Interviewer: The target is a DUF2187 domain-containing protein from Lactobacillaceae: MAVELKIGDYVAGKKFASLEHDFKGEIEKVYENSVLILIKEFQKADEPIVNEYNHRAVVRKDDAKLIKAAPKPKVVPEKED

The starting binder is an antibody Fv: VH: QVQLVQSGAEVKKPGSSVKVSCKASGGFDPAARTSWVRQAPGQGLEWMGGIIQALGILNYAQKFQGRVTITADESTSTAYMELSSLRSEDTAVYYCARHRVLLSGDDIKYIWGQGTMVTVSS VL: DIQMTQSPSTLSASVGDRVTITCRASQSRKHLFAWYQQKPGKAPKLLIYKASTLQSGVPSRFSGSGSGTEFTLTISSLQPDDFATYYCQQASITTSTFGGGTKVEIK

This is the structural model for those sequences.
């Protein structure tokens, strides 16, 4: 099932570069092909690298798996005028 | 085929400042660091500092700390390097360079601007 | 800052020679380790990234290797187009450093 990622979604991010383990966090920005994740959960062994990354990571959308969707914005019905 | 296009050559007096721009034709890349590298005539490459705007990360080489300021504007996809208190030893070609450091997968691309000659003379 | 020692600083060689250039880094970050070729008046050209991956369009006579903190660039059979200056670079998220360069000259 294809789910469009959005700001506020909680996701699992696939490890890359110097990170040795997958991590979890909240999407702060959505770009055309990637997302910026605020890292909230990570393995202790990765802590020095997570600190170096300022607790953020950019991953491809295909490498971010939805855990918990953010609440959808409330849609205000359009007035007839 | 992203290109980095830098501002033109400058001639400066000692004690002044220079600000060089670097515009990316492919737009903002959240996974990329933009670095500034200089090369004095007949000398090697010298990393001055870099910015990863998406993460709010900004670092300078110790040699340039206090004289260099690196900024970026996401909306125009342009990075800037300002070097203050210029000396004759700062005469060099200044390059911007971009490489991806934060994206999953193996697509690490290194792209260089054409260089900006800065001449510091009395 | 990352400490980087590149050797030799100058190398004289003949066409057809095997050339080896070495960089020793203070940290082992091979996914951000690269080799460049530079000719006078030109920006550096990427040859090798991730320590051993050949950039598209670079001749296969160029190869890179690395173990721990020691990295090498090898040209298996030097060609006339290969007379240039070569630089290693190691980066992290916070810093980057270039080696001092190796000028490869015709003998």
């Amino acid at each position: 099932m294809a789910v469009e990622l959005k700001i506020g979604d909680y996701v699992a991010g696939k490890k890359f570069a110097s990170l040795e383990h997958d991590f979890k966090g909240e999407i702060e920005k959505v770009y055309e092909n990637s997302v910026l994740i605020l890292i909230k959960e990570f393995q202790k062994a990765d802590e020095p690298i997570v600190n170096e990354y300022n607790h953020r990571a950019v991953v491809r959308k295909d490498d971010a798996k939805l855990i918990k969707a953010a609440p959808k914005p409330k849609v205000v019905p359009e007035k007839e005028d | 085929q992203v290109q980095l296009v830098q501002s033109g050559a400058e001639v400066k007096k000692p004690g002044s400042s220079v600000k060089v721009s670097c515009k990316a034709s492919g737009g903002f890349d959240p996974a990329a660091r933009t670095s500034w590298v200089r090369q004095a005539p007949g000398q090697g490459l010298e990393w001055m500092g870099g910015i990863i705007q998406a993460l709010g990360i900004l670092n300078y080489a110790q040699k340039f700390q206090g004289r260099v300021t690196i900024t970026a504007d996401e909306s125009t996809s342009t990075a800037y390097m300002e070097l203050s208190s210029l000396r004759s030893e700062d005469t060099a070609v200044y390059y911007c360079a971009r490489h991806r450091v934060l994206l999953s997968g193996d697509d690490i691309k290194y792209i260089w601007g054409q260089g900006t000659m800065v001449t510091v003379s009395s | 800052d990352i400490q980087m020692t590149q050797s030799p600083s100058t190398l004289s060689a003949s066409v057809g020679d095997r050339v080896t250039i070495t960089c020793r880094a203070s940290q082992s970050r091979k996914h951000l380790f690269a080799w460049y070729q530079q000719k006078p008046g030109k920006a550096p050209k990427l040859l090798i990234y991730k320590a051993s991956t050949l950039q598209s369009g670079v001749p296969s006579r160029f190869s890179g290797s690395g173990s721990g903190t020691e990295f090498t660039l090898t040209i298996s059979s030097l060609q006339p187009d290969d007379f240039a200056t070569y630089y290693c670079q190691q980066a992290s998220i916070t810093t980057s450093t270039f080696g001092g360069g190796t000028k490869v000259e015709i003998k």

Where do they meet?

Designer: Every structure and binding effect here is a computational prediction, not a measurement. Numbering runs sequentially along each chain; HC and LC mark the binder's heavy and light chains, and unmarked residues are the target's.

The heavy chain covers a strand from Arg56 to Arg60, along with Phe16, Tyr31, Tyr53 and Asn54. The light chain meets Ala17 and Ser18 in a loop, and Glu52 and Tyr53 on a helix. Each mutant is compared with the reference, the best design so far.

Interviewer: Does the HC L55Q/G105E mutant retain less affinity than the starting reference?

Designer: No, it is predicted to retain about the same. HC Gln55 keeps leucine's contacts with Asn54 and Arg56 and adds a hydrogen bond to the Arg56 backbone. HC Glu105 finds no steady partner, and neighboring HC Ser104 loses its hydrogen bonds, perhaps offsetting that gain.

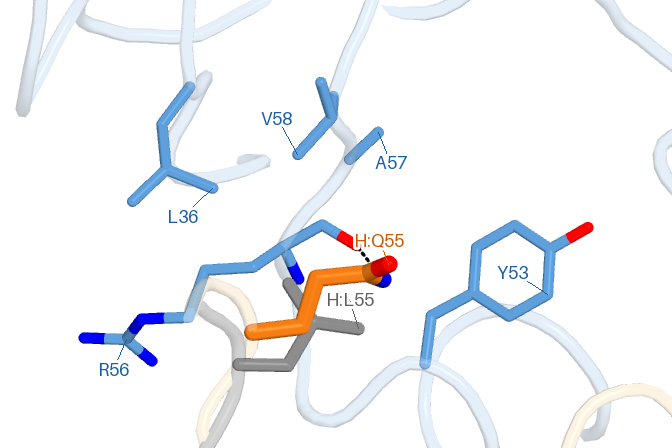
HC L55Q, with the old side chain gray, the new one orange, and target residues including Tyr53 and Arg56 blue. In every panel, a dashed line is a polar contact in that particular model; the text counts only contacts that most of the models share.

Interviewer: How does HC L55V with LC R29P change affinity?

Designer: It probably leaves it unchanged, by the prediction. HC Val55 preserves the Asn54 and Arg56 contacts. LC Pro29 gives up arginine's salt bridge to Glu52, which suggests that bridge is dispensable.

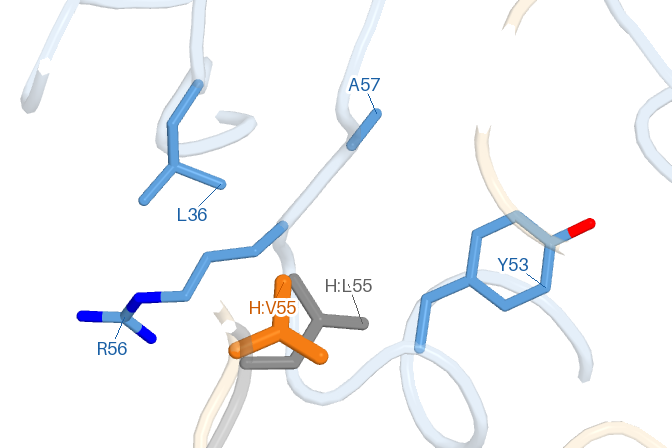
HC L55V beside Leu36, Tyr53 and Arg56.

Interviewer: Is HC A31V/I57L better, worse or a tie?

Designer: Worse, as modelled. HC Val31 reaches Val58 more fully, and HC Leu57 keeps isoleucine's partners, Tyr53 and Asn54. The cost may lie elsewhere: HC Pro30 leaves Val58, and HC Ser104 leaves Phe16 and Asp63.

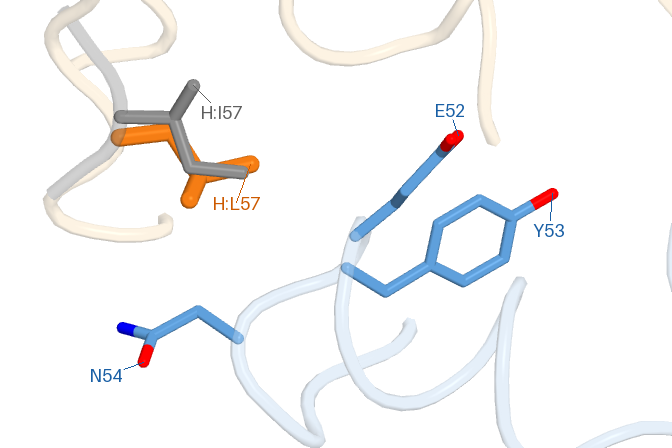
HC I57L beside Glu52, Tyr53 and Asn54.

Interviewer: Does LC L32W/S92Y/I93R leave affinity where it is?

Designer: No, predicted affinity increases, and this becomes the reference. LC Trp32 rests against Ala17 and Ser18, where leucine has no steady contact. LC Tyr92 trades a hydrogen bond to Glu52 for packing against Ser18 and Ile49, while LC Arg93 forms a salt bridge with Glu52. The larger side chains plausibly help by spanning loop and helix together.

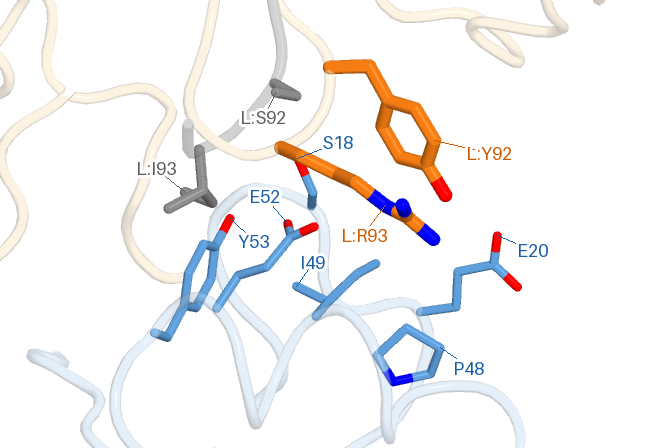
LC S92Y/I93R near Ser18, Ile49 and Glu52, with the old binder laid onto the new pose.

Interviewer: Is HC P30F/L55N/L103I likely to harm binding?

Designer: Yes, the predicted harm is large. In the reference, HC Pro30 touches Tyr31 and Val58, and HC Leu55 and HC Leu103 both meet Phe16. Disturbing that hydrophobic cluster may be responsible, but the mutant cannot be placed reliably, so its contacts are unknown.

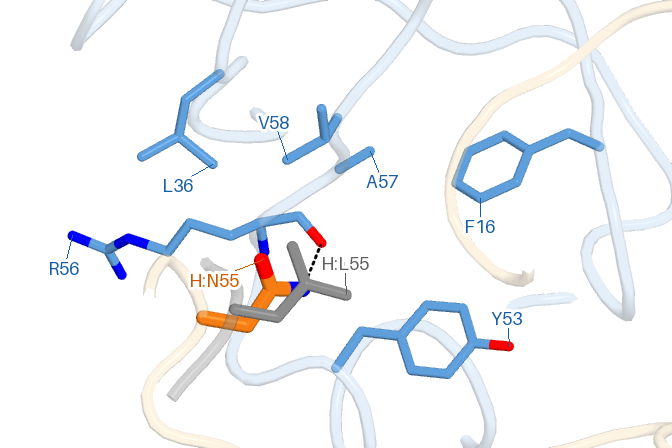
HC L55N with Phe16, Arg56 and Val58.

Interviewer: What does HC I57L/L103E do to affinity?

Designer: It raises predicted affinity, and both mutations carry forward. HC Leu57 stays against Tyr53, while HC position 103 moves from Phe16 to Lys15. Glutamate may suit that positive neighbor, although no salt bridge with it appears.

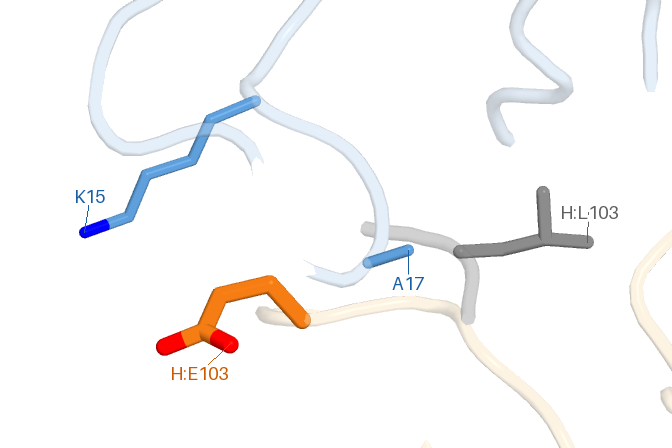
HC L103E near Lys15 and Ala17, with the old binder laid onto the new pose.

Interviewer: Does HC A54T/L55D with LC T94N retain less affinity than the reference?

Designer: Yes, far less is predicted, and no dependable pose emerges. In the reference, HC Ala54 grazes Leu36 and Val58, HC Leu55 meets Phe16 and Tyr53, and LC Thr94 lies against the helix. Burying aspartate's charge among aromatic rings could be costly, but that change isn't isolated.

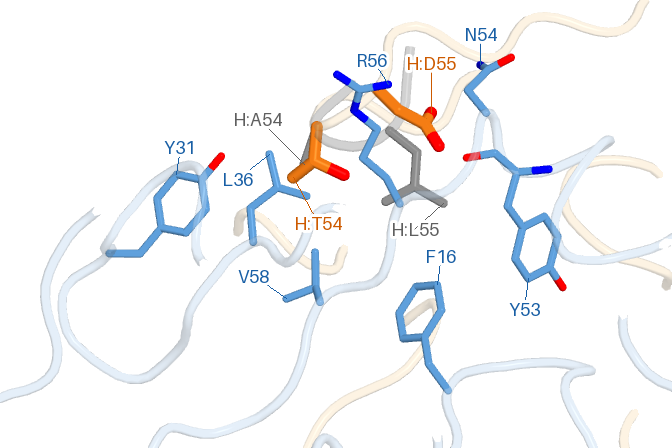
HC A54T/L55D near Phe16, Leu36 and Tyr53, with the mutant laid onto the reference pose.

Interviewer: How does HC L57F/L102M with LC R93Y change affinity?

Designer: It probably lowers it, as computed. HC Met102 adds Val58 to its Arg60 contact, but HC Phe57 shifts from Tyr53 to Glu52. LC Tyr93 lies along the helix without arginine's salt bridge. The losses apparently outweigh the new packing.

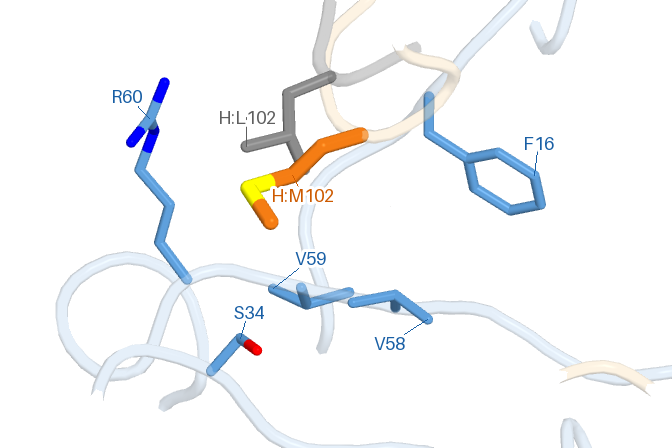
HC L102M beside Val58, Val59 and Arg60.

Interviewer: Better, worse or a tie for HC G56D with LC K30S/W32Y?

Designer: Far worse, in the prediction. HC Asp56 loses glycine's backbone hydrogen bond to Asn54, LC Ser30 loses lysine's salt bridge to Glu20, and LC Tyr32 keeps Ala17 but not Ser18. Any of these could contribute.

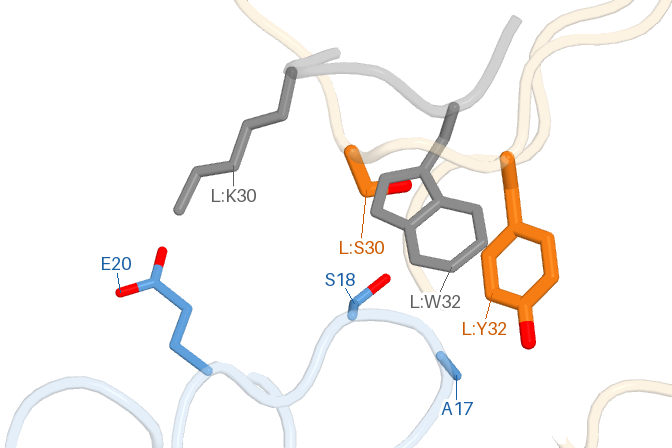
LC K30S/W32Y beside Ala17, Ser18 and Glu20.

Interviewer: Does HC L102S with LC H31K/T94L leave affinity unchanged?

Designer: No, modelled affinity increases, making this the reference. LC Leu94 keeps threonine's contacts with Glu52 and Tyr53 and adds a backbone hydrogen bond to Glu52. HC Ser102 releases Arg60, and LC position 31 has no steady contact either way. HC Ile52 and HC Val101 now meet Tyr53, so closer packing around that ring may explain the gain.

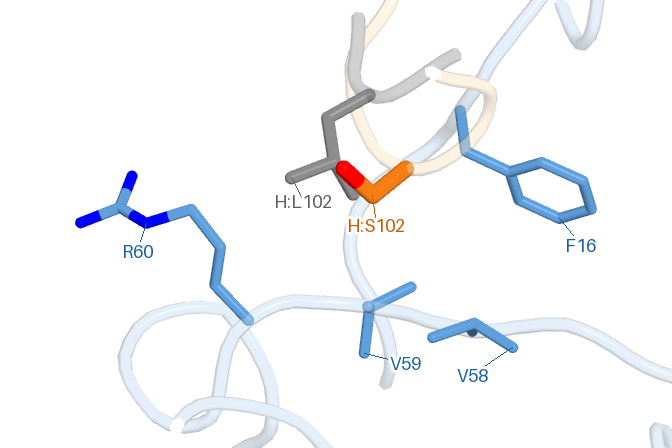
HC L102S beside Phe16, Val58 and Arg60.

Interviewer: Is HC A32F/G105D with LC K30S likely to be harmful?

Designer: Yes, it is predicted to be very harmful, and the pose shifts. HC Asp105 loses glycine's backbone hydrogen bond with Ala17, and LC Ser30 again gives up the Glu20 salt bridge. HC Phe32, like alanine, finds no steady partner to compensate.

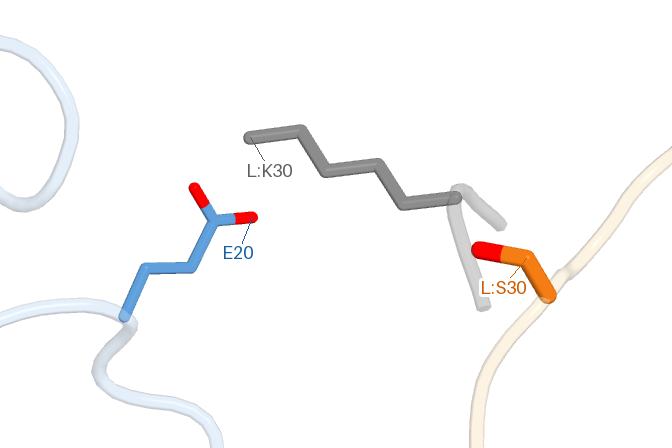
LC K30S beside Glu20.

Interviewer: What does HC G105D/I108G with LC A91V do to affinity?

Designer: It lowers predicted affinity. HC Asp105 and HC Glu103 both lose their backbone bonds to Ala17. The other mutated positions have no lasting target contact before or after, so any effect from them is probably indirect.

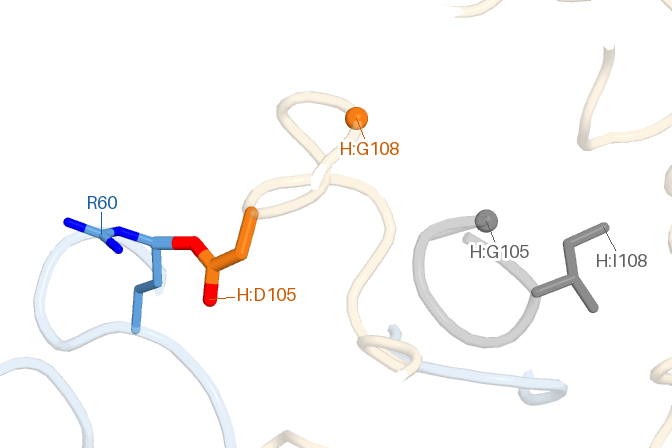
HC G105D/I108G near Arg60, with the old binder laid onto the new pose.

Interviewer: Does HC S102T/D107R with LC Y92H retain less affinity than the reference?

Designer: Yes, much less, as modelled. HC Thr102 settles against Val58, which serine only grazes, but HC Arg107 leaves Ala17, and LC His92 loses Ser18 and Ile49. Both chains seem to loosen their hold on the same target loop.

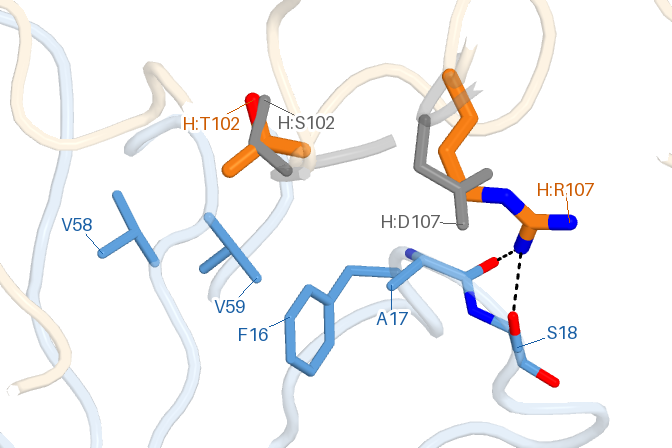
HC S102T/D107R beside Ala17, Ser18 and Val58.

Interviewer: How does HC G56D/G105D change affinity?

Designer: It is expected to lower it. HC position 56 has no steady contact in either design, while HC Asp105 again loses the Ala17 bond. Glycine may permit a close backbone approach that a side chain obstructs. That would fit the earlier tie with HC G105E, whose reference has no such bond to lose.

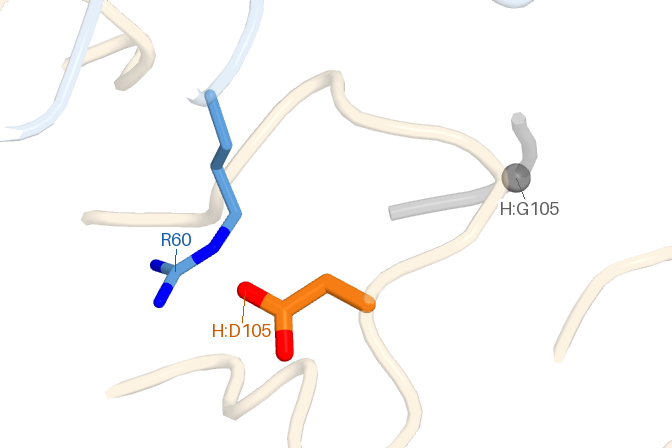
HC G105D near Arg60, with the old binder laid onto the new pose.

Interviewer: How would you tag HC L55I/L57W with LC R93G: better, worse or tie?

Designer: Worse, by prediction. HC Ile55 gains a backbone bond to Asn54 but loses Leu36 and Val58, and LC Gly93 trades Glu52 packing for a backbone bond to Ser18. HC Trp57 moves from Tyr53 to Glu52, as phenylalanine does, suggesting that aromatic rings fit poorly there.

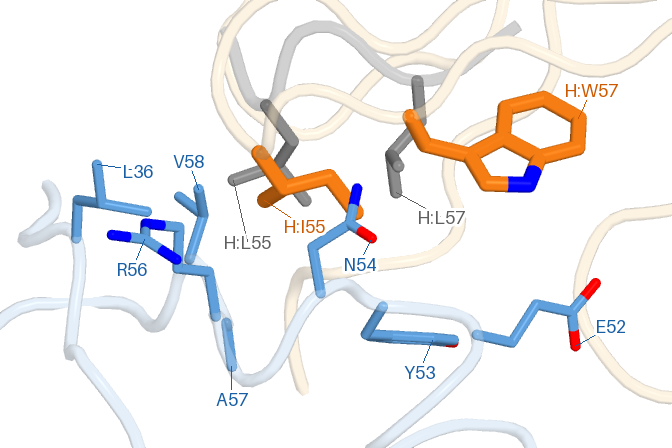
HC L55I/L57W beside Leu36, Glu52, Tyr53 and Val58.

Interviewer: Does HC F28D/I52V/G105N leave affinity intact?

Designer: No, computed affinity drops sharply. HC Asp28 loses a glancing contact with Tyr31, the shorter HC Val52 no longer reaches Tyr53, and HC Asn105 loses the Ala17 bond. Asparagine is neutral, so charge alone seems unlikely to explain why that bond keeps breaking.

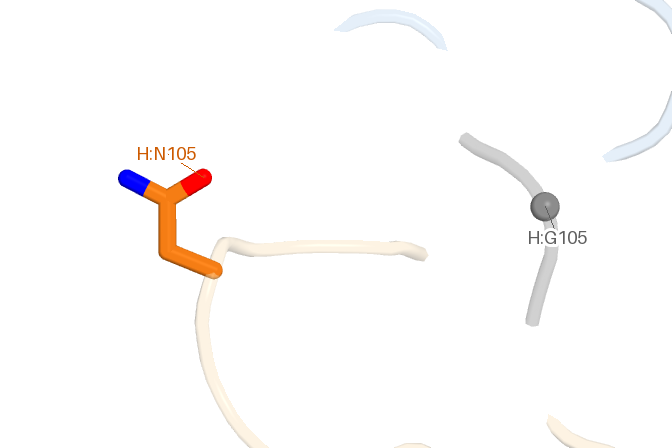
HC G105N, with the old binder laid onto the new pose and no target residue near enough to draw.

Interviewer: Is HC L55G with LC R93K likely to harm binding?

Designer: Yes, severely, according to the prediction. HC Gly55 gives up leucine's contacts with Leu36, Tyr53, Arg56 and Val58. LC Lys93 keeps the positive charge and still meets Glu52, so the missing leucine is the likelier cause, though it isn't tested alone.

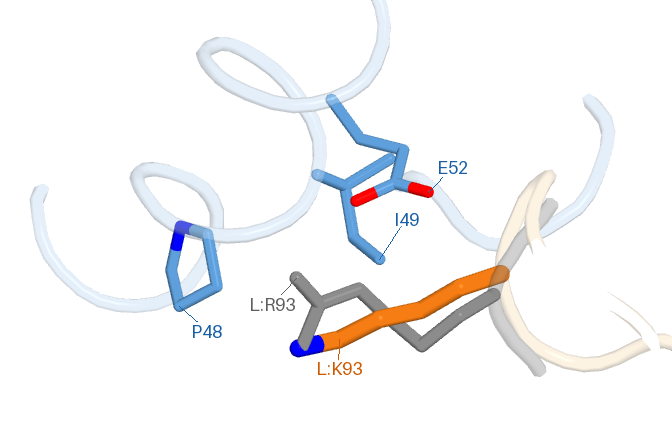
LC R93K beside Pro48, Ile49 and Glu52.

Interviewer: What does HC A31V/V101I with LC R93Y do to affinity?

Designer: Nothing meaningful; predicted affinity holds steady, and the reference stays. HC Val31 meets Val58 more fully, HC Ile101 eases away from Tyr53, and LC Tyr93 adds Pro48 and Ile49 to its Glu52 contact. Arginine appears replaceable there in this setting.

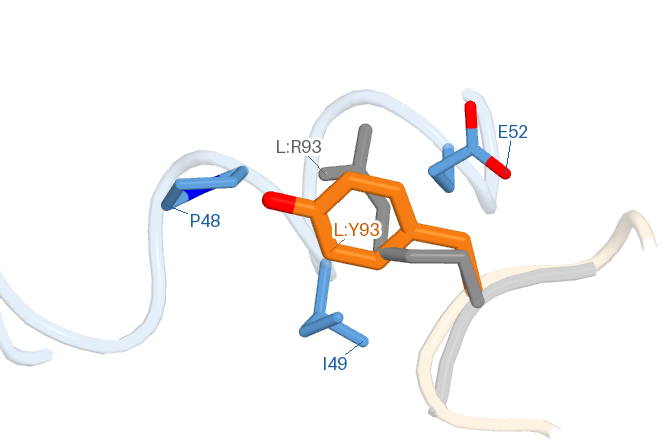
LC R93Y beside Pro48, Ile49 and Glu52.

Interviewer: Which design is best overall?

Designer: The one carrying HC I57L/L102S/L103E and LC H31K/L32W/S92Y/I93R/T94L. It is predicted to bind far better than the start, with a confidently modelled interface: VH: QVQLVQSGAEVKKPGSSVKVSCKASGGFDPAARTSWVRQAPGQGLEWMGGIIQALGLLNYAQKFQGRVTITADESTSTAYMELSSLRSEDTAVYYCARHRVSESGDDIKYIWGQGTMVTVSS VL: DIQMTQSPSTLSASVGDRVTITCRASQSRKKWFAWYQQKPGKAPKLLIYKASTLQSGVPSRFSGSGSGTEFTLTISSLQPDDFATYYCQQAYRLTSTFGGGTKVEIK

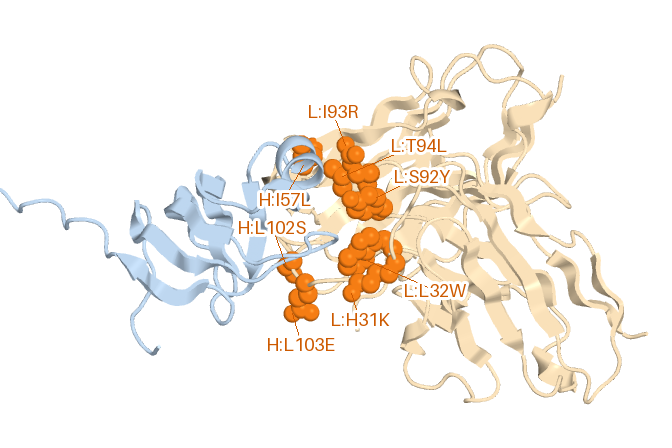
The final complex, with the target pale blue, the binder pale orange and side chains that differ from the start as orange spheres.

Interviewer: What does this target want from a binder?

Designer: The predictions favor aliphatic side chains around Tyr53: HC Ile52, HC Leu55, HC Leu57, HC Val101 and LC Leu94, with HC Leu55 also reaching Leu36 and Val58. At the target's loop, they favor backbone hydrogen bonds to Ala17 from HC Glu103 and HC Gly105, and large aromatics, LC Trp32 and LC Tyr92, against Ser18. Opposite charges complete the final interface, pairing LC Lys30 with Glu20 and HC Glu103 with Arg60, although that glutamate also sits near the like-charged Asp63.

They disfavor glycine or short polar residues at HC position 55, aromatics at HC position 57, aspartate or asparagine at HC position 105, and serine at LC position 30. Every mutant combines mutations, so each of these preferences remains an inference.